# A nanobody against a RelE/ParE family toxin

The surface this nanobody covers combines short stretches of helix, strands bearing aromatic side chains, and a largely polar C-terminal tail. It belongs to a type II toxin-antitoxin system RelE/ParE family toxin from Actinomycetes. All structures and binding effects here are computed rather than measured, and may be mistaken.

Target sequence: MTPKKGLVARPLKSSEFAIEHVTSQAVTGWRDIVATQKSSAADAWNRLTKAPNQSDPKCHQLKGQLATIVRDGVEHDQWQYELSGGARIWFYIEGGTVKIVHVFTRHPNQTK

Starting binder: EVQLVESGGGLVQAGGSLRLSCVASGIIDSSRLMAWYRQPPGNERDWVATIVYSVTFYADSVKGRFTVSRDNAKNTLYLQMNSLEPEDTATYYCWDLASDIWGQGTLVTVSS

Residues are numbered sequentially along each chain, not by an antibody scheme. The binder's CDR2 meets target Q65, L66, W90 and the tail from P108 to T111. Its CDR3 lies against target T23 to Q25, V101 and H102, and framework residues also contribute. Every change is made to the binder, and each variant is compared with the reference, the best design so far.

## CDR2 and its neighbours in CDR1 and CDR3

What does Y53F/Y58R do? The variant ranks about the same, so the starting design stays the reference. F53 rests against target Q65 as the tyrosine does, suggesting that this contact needs no hydroxyl. Y58 forms backbone hydrogen bonds with target N109 and touches T111, whereas R58 has no lasting contact. The contacts do not explain why that loss is tolerated.

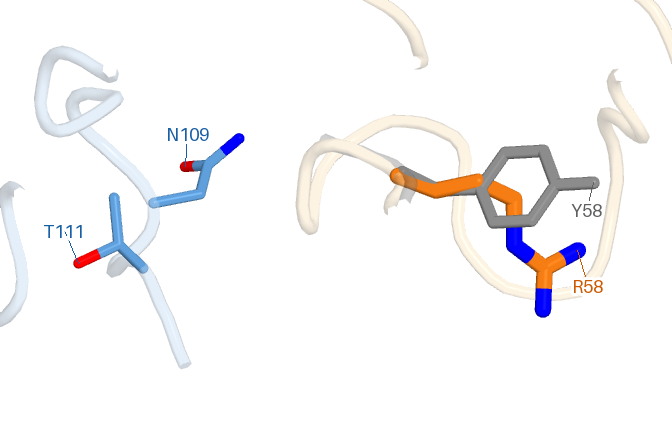
Y58R beside target N109 and T111, with the old side chain gray, the new one orange and target residues blue. Only one of the repeated predictions is pictured each time, with dashes for its possible hydrogen bonds; the text counts only contacts that most of the models share.

How does F57W/L97D fare? Predicted affinity is far lower. In the reference, F57 nestles among target L66, W90 and P108 to Q110, while L97 in CDR3 touches target T23, I69 and V101. The variant cannot be placed reliably. A bulkier ring or a charge in nonpolar surroundings could each be responsible.

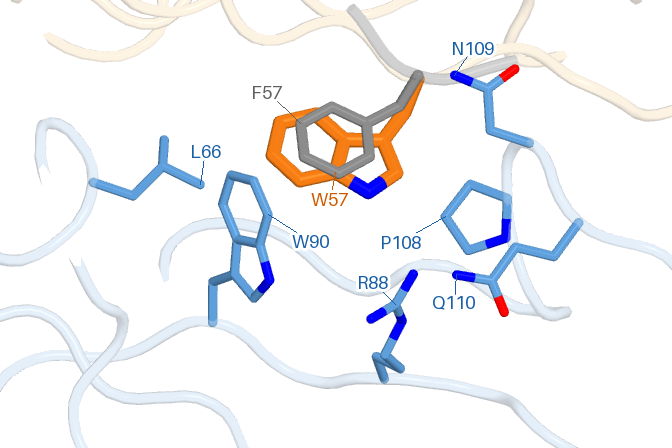
F57W among target L66, W90 and P108 to Q110.

What happens with V55L? Predicted binding is essentially unchanged. Valine touches target L66 and Q110, and leucine keeps only L66. The slightly longer aliphatic side chain seems to offer no net advantage.

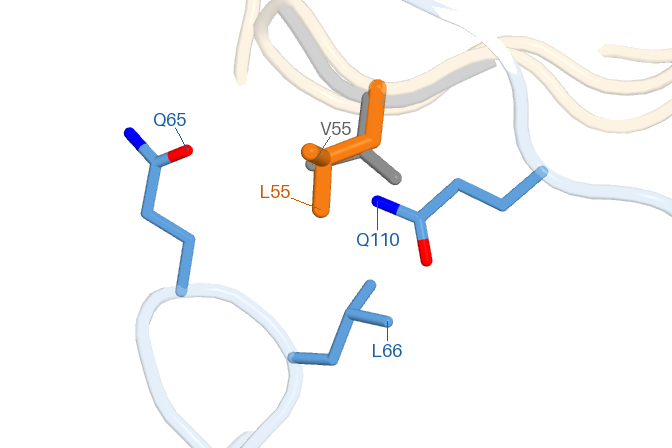
V55L near target Q65, L66 and Q110.

What about V55L/F57Y? The modelled interface deteriorates. L55 again touches only target L66, while Y57 keeps target W90, P108 and Q110 but loses L66 and N109. The backbone of binder L97 gains a hydrogen bond to target R71. Since V55L alone is neutral, F57Y is the likely cause, perhaps because its hydroxyl fits poorly in this partly nonpolar pocket.

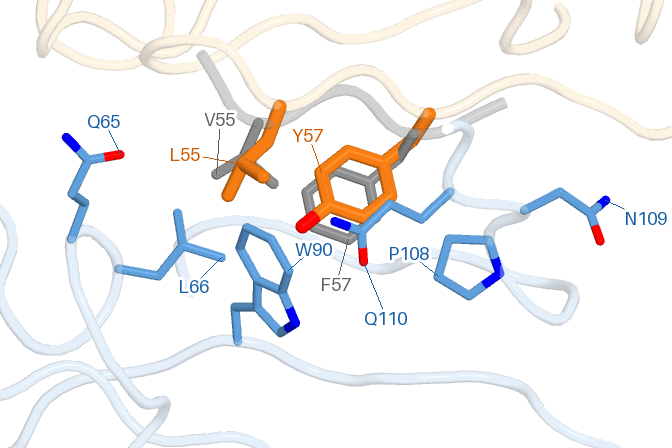
V55L/F57Y with target L66, W90 and P108 to Q110.

How does F57H compare? It is predicted to bind worse. Phenylalanine's contacts with target L66, W90 and the tail give way to an uncertain binding arrangement. Histidine is smaller and more polar, so it plausibly fills this space less well.

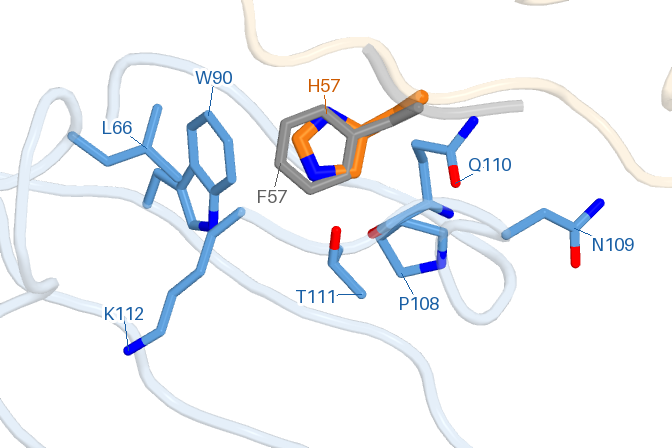
F57H with target L66, W90 and P108 to K112.

What follows from V55S/L97E? Predicted affinity holds about level. S55 replaces valine's packing against target L66 and Q110 with a hydrogen bond to Q110. E97 trades leucine's contacts with target T23, I69 and V101 for a salt bridge to R71, and the backbones of binder E97 and A98 also bond to that arginine. The polar gains may offset the lost packing.

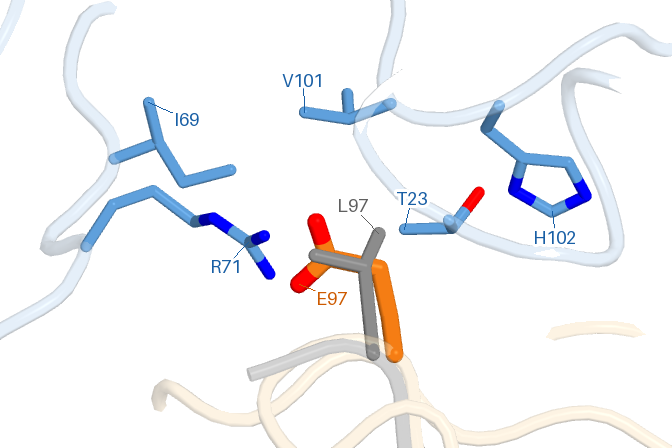
L97E near target T23, I69, R71, V101 and H102.

What is the effect of L33G/F57W? This pair ranks far worse. L33 in CDR1 and F57 both lean on target W90 in the reference, and the variant has no dependable placement. Glycine removes a nonpolar side chain, while tryptophan may crowd the pocket. Both variants carrying F57W fare badly, but neither isolates it.

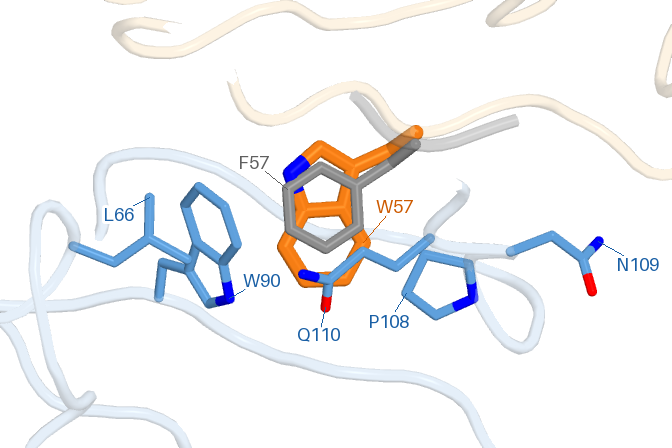
F57W beside target L66, W90 and P108 to Q110.

What does V55Y bring? It is predicted to strengthen binding and becomes the reference. Y55 keeps valine's contact with target L66 but not Q110, and the binder shifts. Framework D60 gains a salt bridge to target R106, while binder W47 leaves target P108 and binder T56 loses hydrogen bonds to target T111. The broad ring may cover L66 better, although the shift makes the reason uncertain.

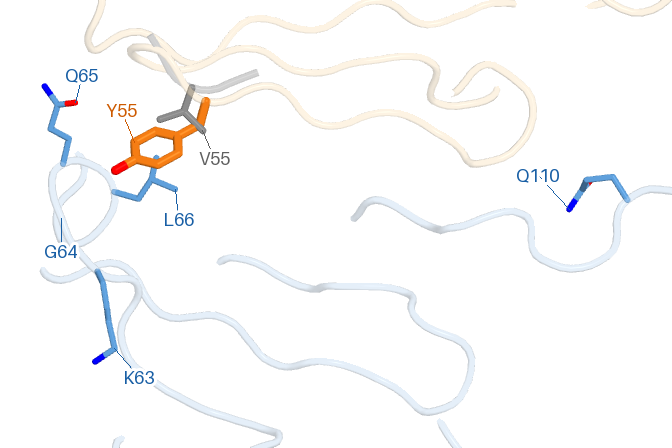
V55Y near target K63 to L66 and Q110.

## The helical patches at target Q65 and S24

Where does Y53L/Y55D stand? It ranks worse than the V55Y reference. The two tyrosines lie against target Q65 and L66, but the variant docks differently. L53 touches target N109, and D55 touches target P108 and bonds to the N109 backbone. Removing both rings may loosen CDR2's hold on the helical patch.

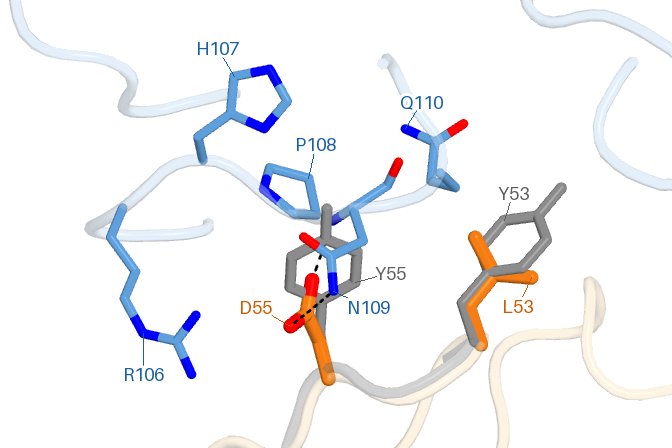
Y53L/Y55D near target R106 to Q110, with the old binder laid onto the new pose.

What happens with Y53E/D100N? The modelled interface deteriorates sharply. In the reference, Y53 touches target Q65, and D100 in CDR3 sits against target T23 and S24, hydrogen bonding to the serine's backbone and side chain. No trustworthy arrangement emerges for the variant, so losing the ring cannot be separated from neutralizing the aspartate.

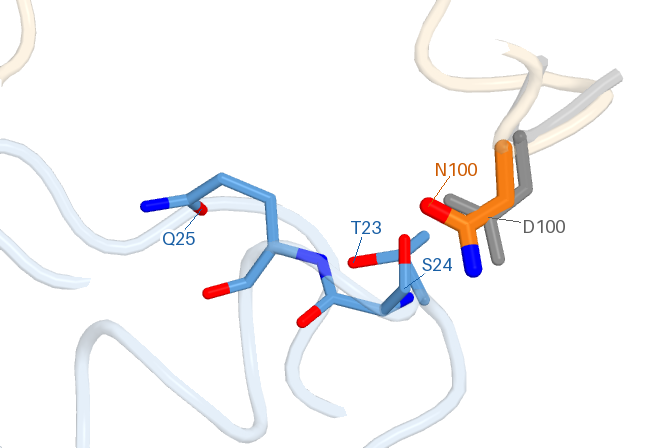
D100N beside target T23, S24 and Q25, with the variant laid onto the earlier design's pose.

## CDR2 between the target's tail and Q65

How does T56I/Y58K fare? Predicted affinity is higher, and both changes are carried forward. In the V55Y reference, neither T56 nor Y58 holds a steady contact. Now I56 pairs backbone to backbone with target T111, and K58 does so with target N109. Binder W47 and F57 regain target P108, and binder D46 replaces D60 in the salt bridge to target R106. The new hydrogen bonds use the binder's main chain, so the side chains may act indirectly, by settling CDR2 along the tail.

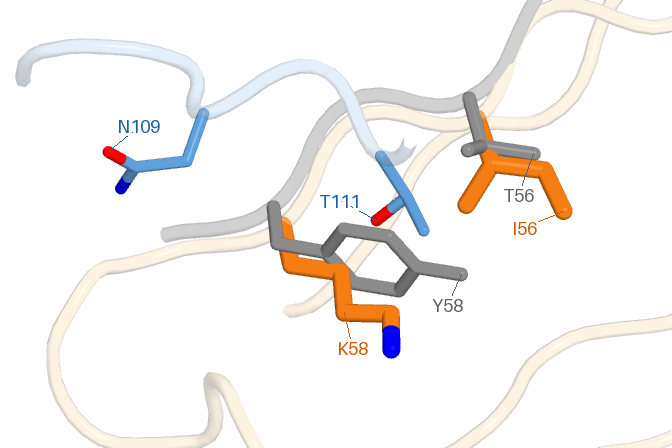
T56I/Y58K alongside target N109 and T111.

What does I56S/F57Y do to this reference? It is predicted to weaken binding. S56 keeps the backbone pairing with target T111 and adds a hydrogen bond to it. Y57 keeps target W90, P108 and Q110 and adds N109, while binder L97 gains a backbone bond to target R71. These gains do not explain the decline, though it agrees with the earlier F57Y variant.

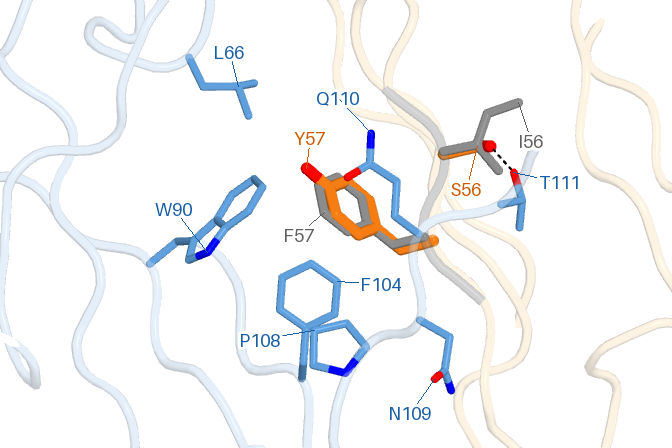
I56S/F57Y with target L66, W90, F104 and P108 to T111.

What comes of V52H/Y53R? The variant is predicted to bind far worse. Both positions keep their partners, target L66 and Q65 respectively. H52 adds a hydrogen bond to the target T68 backbone, and R53 bonds to target Q65 and T68 and forms a salt bridge with E75. Elsewhere, binder D46 loses target R106 and binder W102 loses target Q25. Polar groups must shed water to pair up, and the new bonds may not repay that cost.

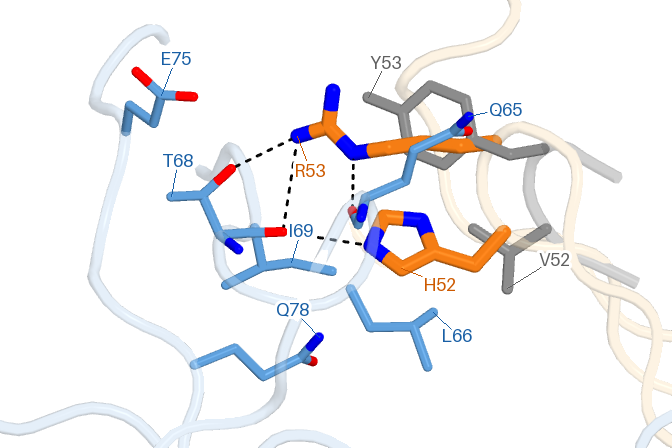
V52H/Y53R near target Q65, L66, T68 and E75.

How does I56T/A98P compare? The modelled interface improves, making this variant the reference. Restored T56 keeps the backbone pairing with target T111 and forms further hydrogen bonds to it, and binder F57 picks up target N109. In CDR3, P98 only grazes target R71, as alanine does. Proline may stiffen the loop, but this pair alone cannot assign the credit.

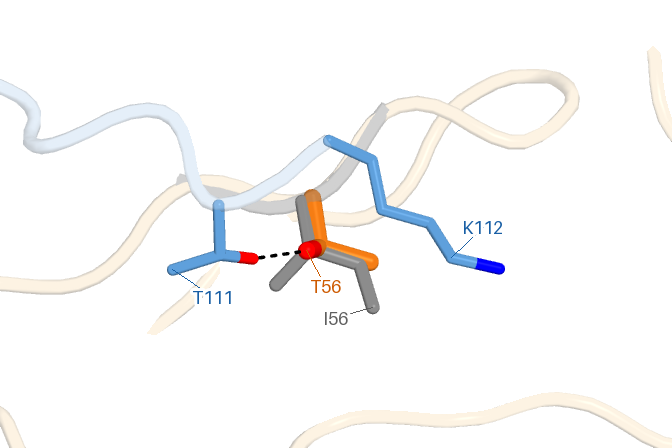
I56T beside target T111 and K112.

What about Y53R/P98A? Predicted affinity is much lower. R53 keeps tyrosine's contact with target Q65 and adds a bond to its backbone. A98 stays at the fringe, brushing target V70 as well as R71. Some packing is gained elsewhere, but binder D46 loses its salt bridge to target R106, binder Y55 its hydrogen bond to the target Q65 backbone, and binder L33 its contact with target H102. Either change could contribute.

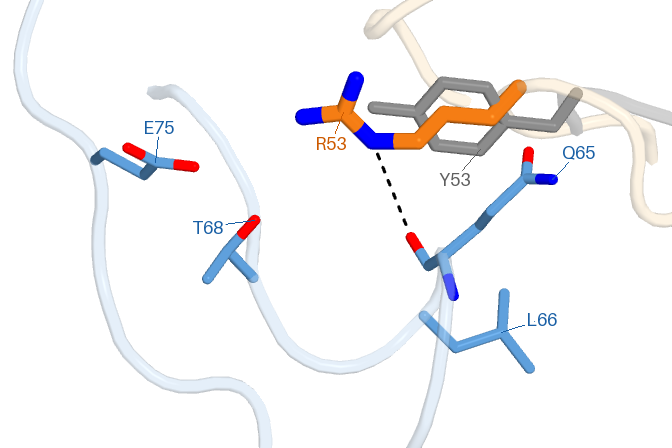
Y53R with target Q65, L66, T68 and E75.

What does T56I do by itself? The ranking hardly moves, and the reference keeps T56. Isoleucine retains the backbone pairing with target T111 but loses threonine's other bonds, and binder F57 lets go of target N109. The hydroxyl therefore seems dispensable. By inference, Y58K and A98P are the likelier sources of the gains they shared with changes at position 56.

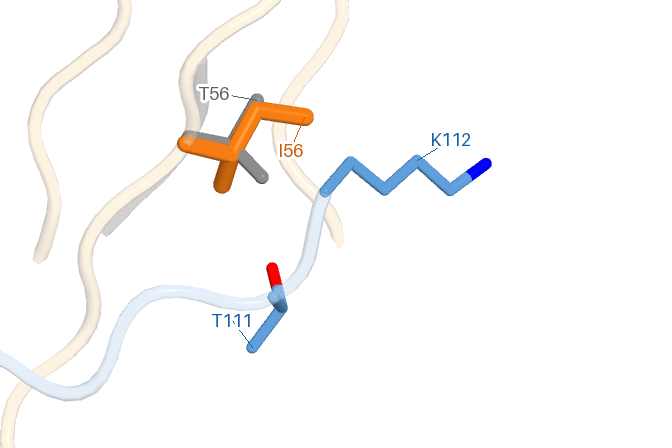
T56I beside target T111 and K112.

And what does Y53R do by itself? It ranks far worse, even with P98 in place. R53 still touches target Q65 and adds hydrogen bonds to its backbone and to T68, while binder S54 and Y55 gain contacts with target Q65. The contacts do not account for the drop. Perhaps a flexible, charged side chain costs more to hold against this patch than an aromatic ring does.

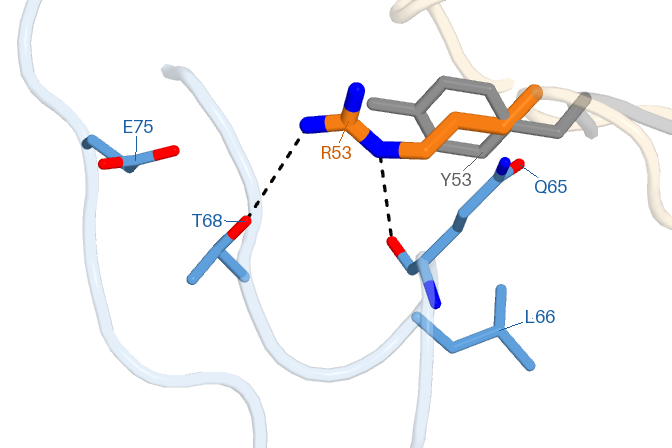
Y53R near target Q65, L66, T68 and E75.

## The whole interface

The best design overall carries V55Y/Y58K/A98P. It ranks far better than the start, and its interface is modelled with confidence.

Final binder: EVQLVESGGGLVQAGGSLRLSCVASGIIDSSRLMAWYRQPPGNERDWVATIVYSYTFKADSVKGRFTVSRDNAKNTLYLQMNSLEPEDTATYYCWDLPSDIWGQGTLVTVSS

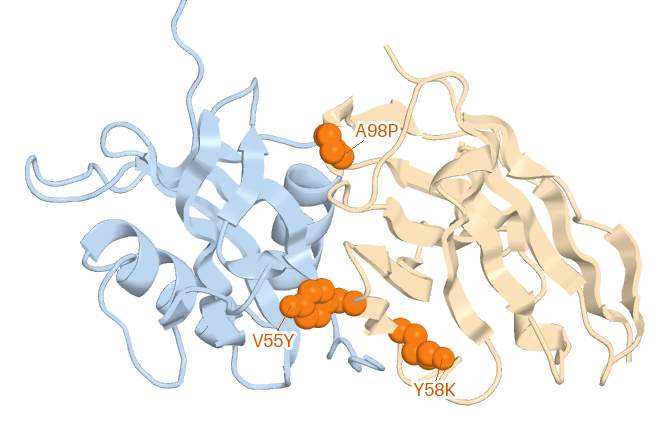
The whole final complex, with the target pale blue, the binder pale orange and side chains that differ from the start as orange spheres.

The predictions favor aromatic side chains across CDR2: phenylalanine at binder position 57 between target W90 and the tail, tyrosine at 55 against target L66, and tyrosine or possibly phenylalanine at 53 against target Q65. Binder positions 56 and 58 carry backbone pairing with target T111 and N109. Threonine and isoleucine both suit 56. Lysine at 58 and proline at 98 appear helpful, though neither is introduced alone, and the level result with R58 suggests that positive charge is not enough.

The rest of the modelled interface includes binder L33 on target W90, Y37 and W95 on target Q25 and H102, W47 on target F104 and P108, D46 on target R106, and D100 and W102 on target S24. None is changed in isolation, so keeping them is the cautious choice. Binder position 97 can pack as leucine or, in the variant with S55, reach target R71 as glutamate.

Above all, the predictions argue against arginine at binder position 53, and against histidine and probably tyrosine at 57. Tryptophan at 57 and acidic residues at 53 or 55 are suspect too, though seen only in paired changes. On this surface, extra hydrogen bonds and salt bridges are no reliable sign of higher predicted affinity.